Interviewer: The target is a putative MarR transcriptional regulator from Alphaproteobacteria.

Target sequence: MAEIMQKNHSSQSKQRHLDTETSFGYMVRRCHRRFDRLLSHCLSPHGVKPGFWYYLRVLWIRDGVTQRHLSEMTNVSENTTVSMIAAMENAGFVARQRDDVDRRKIIVTLTKKGQAFESKLIGDVARINEIATSGIESADLETCARVLTRMSENLAAEWQGLQTSAKEAS

Starting minibinder: DSVEALEKFDEAFEEFKEIIDELEEELEANSGLTKDEIEEFLLEAEEALREAYFKELQDEFGMTREEFDELFDLYLYGQ

Structure prediction before any mutation:
């Protein structure tokens, strides 16, 4: 990667063919950073850390799940998940309690603050999307969404193929 | 300890985002660099900052490389 970028940088002083081509990775990362900056601005007064919302959105769909379930749904290790859930509990978004059936399991439930935060987040996301799409025609937005979805699927398929090859080799 | 390490990580990550955003805006406005040159510079800066913050968190809290990288990817990309 760095060697390819170095090579492209070195040749650029005289020709700009490759540099004027679209880099979808760069454009997606830049847009993501700008969406994230505005969202973080909206969420920080409420004590929300960037990692919280990934767990909260699982809980908003299905409350009262185990920490292991949250780890599985987010694809984050159990150790990191336990730390994040503890931080979310300290910030008042969730509570932890033993499962009545299997007391070795820790059940995570939303507090009133955690439940109420869903509508605020949805509203903030909607407002940010309105800002981002201002002045863009609906047909262009529909095309953009379709293209981004297909690119995501292409990348996921490649990754899954690599994971399957690694698993079969073991 | 692990909560304190996470709080320090949060501060580092916010600083990381601010530095990268400011750097990107400066490069786009003032450098005359192409998009590919800016991307290369930003990726190198991200790598350098990521390494520096890992060393700081490792030194202060004993955070492992695996823990740091997992948190960083979660915060940066979400998954």
């Amino acid at each position: 990667m760095a060697e390819i970028m170095q090579k492209n940088h070195s040749s650029q002083s005289k020709q700009r063919h490759l540099d004027t081509e679209t880099s979808f990775g760069y454009m997606v990362r830049r847009c993501h950073r700008r969406f994230d900056r505005l969202l973080s601005h909206c969420l920080s007064p409420h004590g929300v850390k960037p990692g919280f919302w990934y767990y909260l959105r699982v809980l908003w769909i299905r409350d009262g799940v185990t920490q292991r379930h949250l780890s599985e749904m987010t694809n984050v290790s159990e150790n990191t998940t336990v730390s994040m859930i503890a931080a979310m509990e300290n910030a008042g978004f969730v509570a932890r309690q033993r499962d009545d059936v299997d007391r070795r399991k820790i059940i995570v439930t939303l507090t009133k603050k955690g439940q109420a935060f869903e509508s605020k987040l949805i509203g903030d996301v909607a407002r940010i999307n309105e800002i981002a799409t201002s002045g863009i025609e609906s047909a262009d937005l529909e095309t953009c969404a379709r293209v981004l979805t297909r690119m995501s699927e292409n990348l996921a398929a490649e990754w899954q193929g690599l994971q399957t090859s690694a698993k079969e080799a073991s | 300890d692990s909560v304190e390490a996470l709080e320090k990580f949060d501060e580092a990550f916010e600083e990381f985002k601010e530095i990268i955003d400011e750097l990107e805006e400066e490069l786009e406005a003032n450098s005359g660099l192409t998009k590919d040159e800016i991307e290369e510079f930003l990726l190198e800066a991200e790598e350098a900052l990521r390494e520096a913050y890992f060393k700081e968190l490792q030194d202060e809290f004993g955070m492992t490389r695996e823990e740091f990288d997992e948190l960083f990817d979660l915060y940066l990309y979400g998954q």

All structures and binding effects here are computed, not measured.

Is the binder mutation V3F harmful or helpful?

Designer: Neither, according to the prediction. Valine and phenylalanine alike only graze target Asn90 from the first helix. The starting design remains our reference, the best so far.

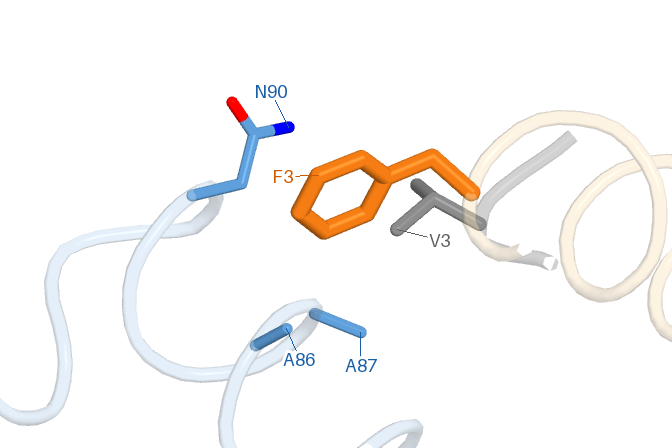
V3F beside target Ala86, Ala87 and Asn90, with the old side chain gray, the new one orange and target residues blue. In every panel, a dashed line is a polar contact in that particular model; the text counts only contacts that most of the models share.

Interviewer: Do E40Y, L43K and Y75L together strengthen binding?

Designer: No, predicted binding gets far weaker. In the reference, binder Tyr75 in the third helix rests against target Pro50, Gly51 and Met84, while binder Glu40 and Leu43 make little or no contact. Losing the ring may hurt, but the mutant cannot be placed reliably, so the cause stays open.

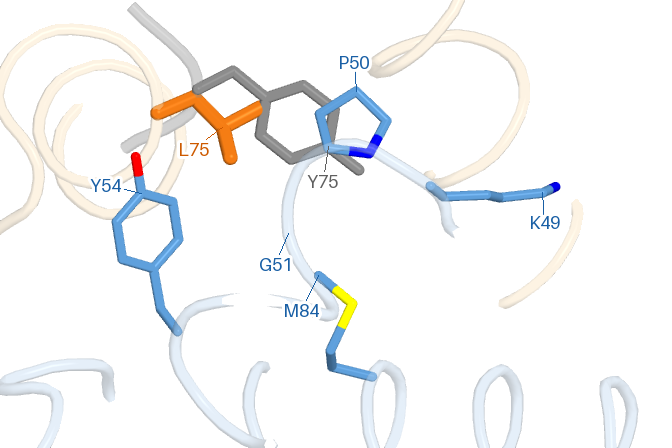
Y75L with target Pro50, Gly51 and Met84.

Interviewer: Suppose D36L were present. Would this become a poorer binder?

Designer: No, it is predicted to be a better one. In the second helix, binder Asp36 hardly reaches target Asp19 and Ser23, whereas leucine settles against target Thr20. That packing seems to outweigh a lost salt bridge between binder Glu25 and target Arg37. This mutant becomes the reference.

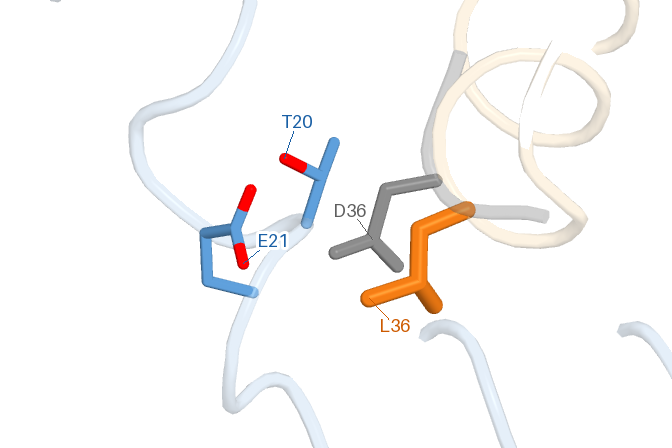
D36L near target Thr20 and Glu21, with the old binder overlaid on the new pose.

Interviewer: After D10Y, E70F and Y77L, does the binder attach better?

Designer: No, it is expected to attach far less well. Beforehand, binder Glu70 hydrogen-bonds to target Ser77 and Thr80, binder Asp10 touches target Lys49, and binder Tyr77 skims target Tyr54. Phenylalanine cannot make those hydrogen bonds, a plausible cause, though there is no trustworthy mutant complex to inspect.

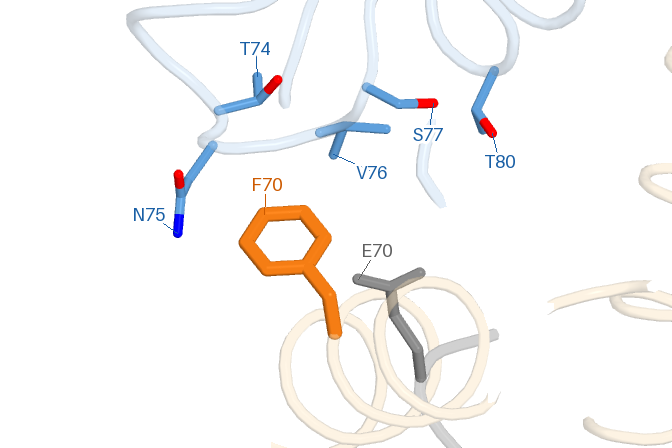
E70F with target Val76, Ser77 and Thr80.

Interviewer: What is the impact of V3F, K17Y and E67M on binding strength?

Designer: Computed strength increases, and all three carry forward. Binder Lys17 in the first helix bonds to target Asp36 and Ser40. Tyrosine replaces the salt bridge to that aspartate with a hydrogen bond and lies against target Arg33 and Arg37, whose flat charged groups suit aromatic rings. The binder shifts, and its previously uninvolved positions 3 and 67 approach: Phe3 covers target Ala86, Ala87 and Asn90, while Met67 brushes target Thr80 and Ser83. No single mutation can take the credit.

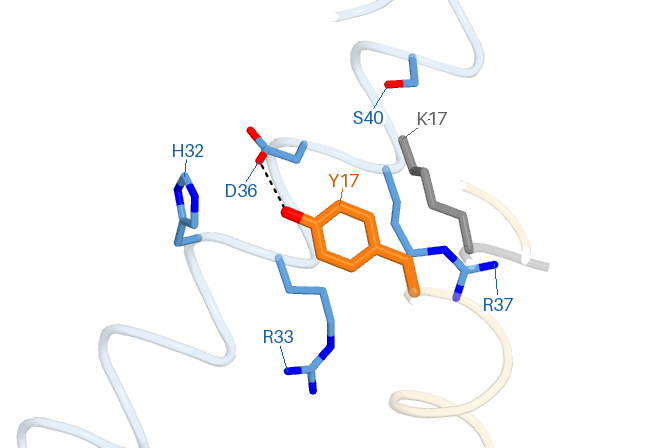
K17Y with target Arg33, Asp36, Arg37 and Ser40.

Interviewer: Are E39G, L42F and L43I harmful or helpful?

Designer: Harmful, the prediction suggests. Glycine gives up binder Glu39's hydrogen bond to target Ser23, its salt bridge to Arg29 and most of its contact with Tyr26, and may loosen the helix. Binder Phe42 meets that tyrosine more fully than leucine does, and binder Glu46 picks up the arginine, apparently without compensating. Binder position 43 stays marginal.

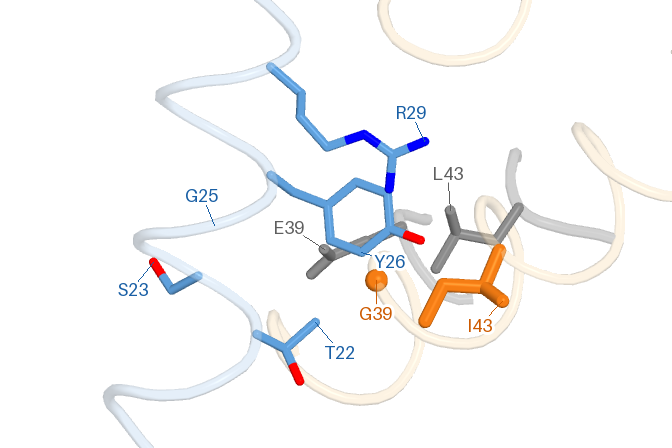
E39G and L43I with target Ser23, Tyr26 and Arg29.

Interviewer: Do D21E and E24D strengthen binding?

Designer: Yes, modelled binding strengthens, giving a new reference. The longer binder Glu21 still pairs with target Arg33 but trades a salt bridge with Arg37 for one with Arg34. The shorter binder Asp24 releases target Arg34 while holding Tyr26, Arg30 and Arg33. Charge is unchanged, so the acids probably fit this arginine cluster better.

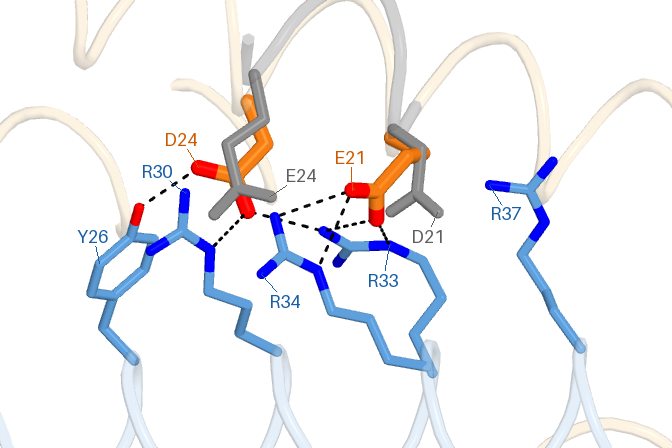
E24D and D21E with target Tyr26, Arg30, Arg33, Arg34 and Arg37.

Interviewer: Suppose G32K were present. Would the binder be poorer?

Designer: No, it is predicted to be about as good. Neither residue in this binder loop makes lasting contact with the target, and the reference keeps glycine.

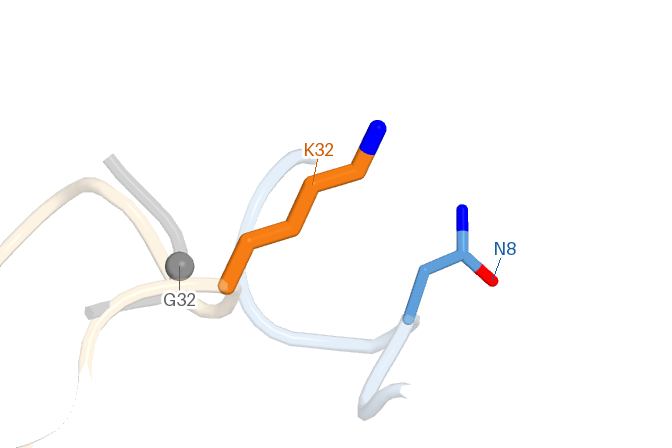
G32K and target Asn8, with the old binder overlaid on the new pose.

Interviewer: Does the binder attach better after E21D alone?

Designer: No, about as before in the prediction, so binder Glu21 stays. Aspartate still pairs with target Arg33 and Arg34, and adds a bridge to Arg37. Either acid seems to serve, which points to E24D as the likelier source of the earlier gain.

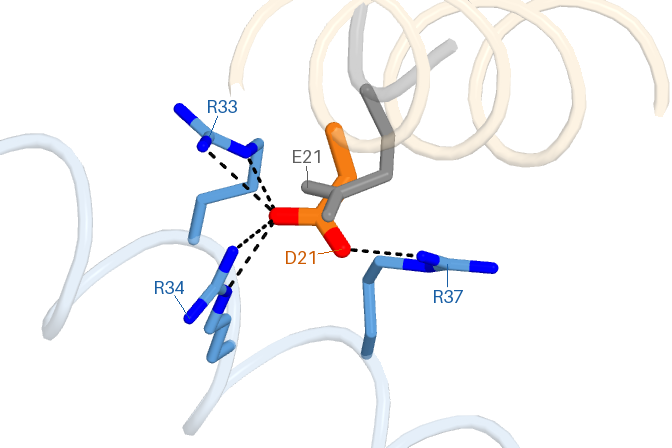
E21D with target Arg33, Arg34 and Arg37.

Interviewer: How do L6Y and Y75T affect binding strength?

Designer: Predicted strength decreases. Binder Leu6 touches target Ser83, whereas tyrosine spreads over target Lys49, Phe52, Met84 and Ala87. Binder Thr75 keeps target Pro50 but loses Gly51. Both mutants lacking binder Tyr75 fare worse, suggesting its ring matters, though neither isolates it.

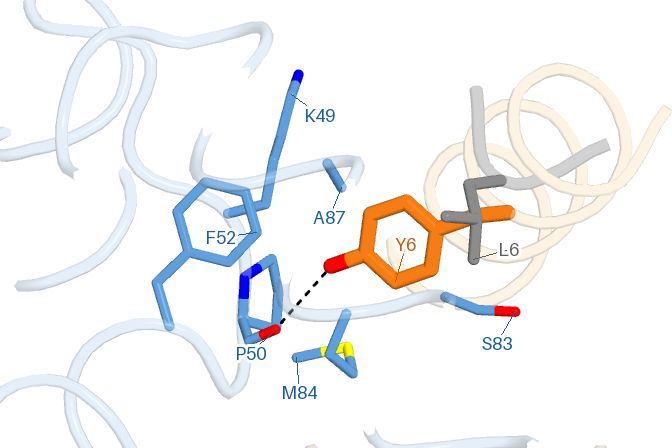
L6Y with target Lys49, Phe52, Ser83, Met84 and Ala87.

Interviewer: Is combining Y17K, E21D and D24E harmful or helpful?

Designer: Very harmful, by prediction. All three restored starting residues form salt bridges, but binder positions 17 and 21 no longer nestle against the target arginines, and binder Leu36 leaves target Ser23. Charge pairing alone seems a poor substitute for close fit.

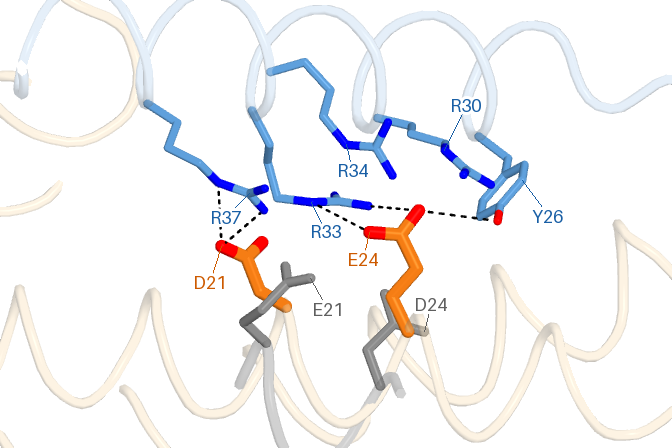
D24E and E21D with target Tyr26, Arg30, Arg33 and Arg37.

Interviewer: Do L36D, E39H and E70D strengthen binding?

Designer: Yes, computed binding is stronger, and this becomes the reference. Binder Asp36 hydrogen-bonds to target Ser23, which leucine only rests against. Binder His39 gives up glutamate's hydrogen bonds but lies across target Arg29 as well as Gly25 and Tyr26. Binder Asp70 loses a bond to the backbone of target Ser77 yet keeps those to the Ser77 and Thr80 hydroxyls, while binder Glu66 and Leu74 gain contacts nearby. Snugger packing may explain the gain, but the contributions cannot be separated.

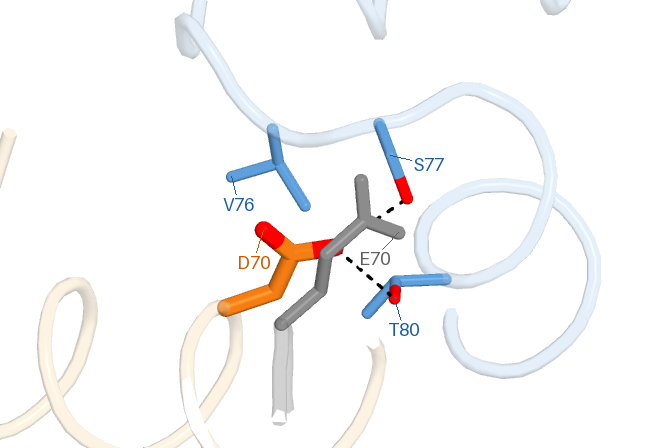
E70D with target Val76, Ser77 and Thr80.

Interviewer: Suppose Y17E and E21D were present. Would the binder be poorer?

Designer: Yes, it is expected to be poorer. Binder Glu17 still touches target Arg33 and Arg37, but puts a negative charge beside target Asp36, where tyrosine offers a hydrogen bond. Since E21D alone is neutral on the previous reference, position 17 is the likelier cause.

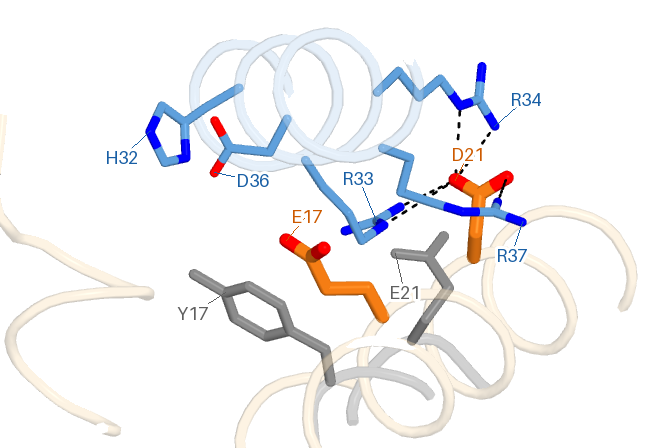
E21D and Y17E with target Arg33, Arg34, Asp36 and Arg37.

Interviewer: After Y17H, D24Y and L76T, does the binder attach better?

Designer: No, modelled attachment is far weaker. Binder His17 retains only target Arg33. Binder Tyr24 touches target Tyr26 and Arg30 but cannot form aspartate's salt bridges. Binder Thr76 loses leucine's backbone hydrogen bond to target His32. The whole binder also shifts, so the damage may be shared.

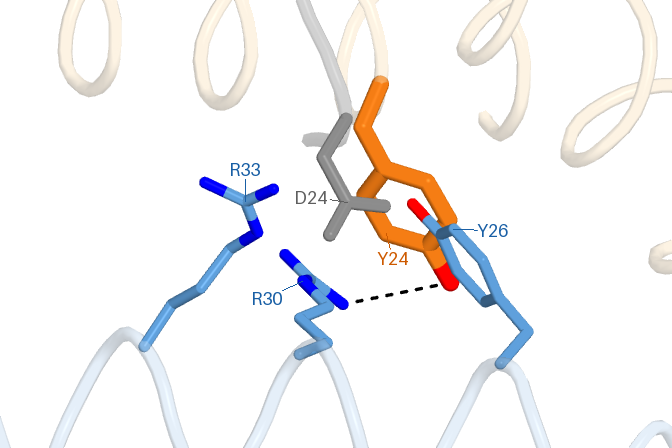
D24Y with target Tyr26, Arg30 and Arg33.

Interviewer: What does D36A do to binding strength?

Designer: Predicted strength is essentially unaffected, so the reference stands. Alanine drops the hydrogen bond to target Ser23, while binder Glu7 gains a salt bridge to target Lys49. That hydrogen bond appears dispensable.

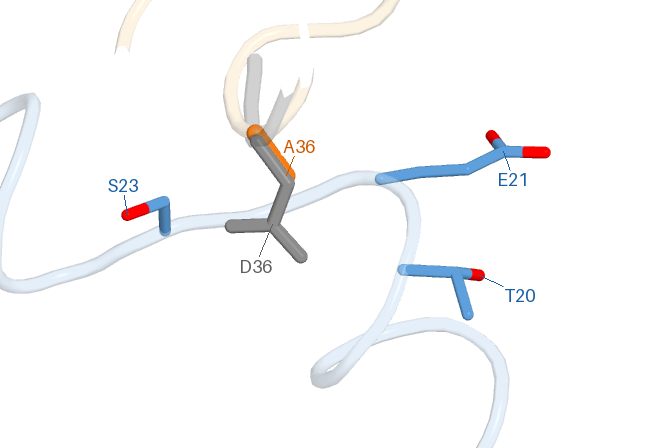
D36A with target Thr20, Glu21 and Ser23.

Interviewer: Which design is best overall?

Designer: The current reference, predicted to bind far better than the start, with a confidently modelled interface. It carries V3F, K17Y, D21E, E24D, E39H, E67M and E70D.

Its sequence: DSFEALEKFDEAFEEFYEIIEELDEELEANSGLTKDEIHEFLLEAEEALREAYFKELQDEFGMTREMFDDLFDLYLYGQ

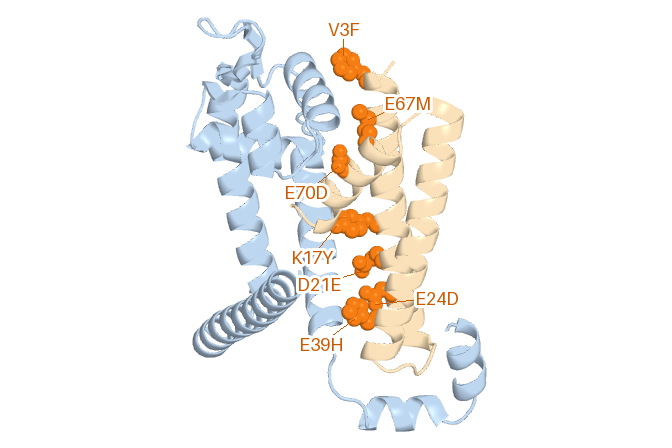
The final complex, with the target pale blue, the binder pale orange and side chains that differ from the start as orange spheres.

Interviewer: What does this target want from a binder?

Designer: The predictions favor an acidic first helix facing target Arg30, Arg33 and Arg34, with aspartate at binder position 24, either acid at 21, and support from Glu25 and Glu28. They favor tyrosine at 17, which combines packing on arginines with a hydrogen bond to target Asp36.

In the second helix, they favor side chains covering target Tyr26 and Arg29, as binder His39, Leu42 and Leu43 do. In the third, they favor a hydrogen-bonding acid at 70 for target Ser77 and Thr80, and tyrosine at 75 over target Pro50 and Gly51. Binder Phe3 adds contact but gives no gain alone, and binder positions 32 and 36 look tolerant.

The predictions argue against lysine, glutamate or histidine at binder position 17, aromatic rings replacing the acids at 24 and 70, glycine at 39, and smaller residues at 75, although each warning rests on mutants with several changes.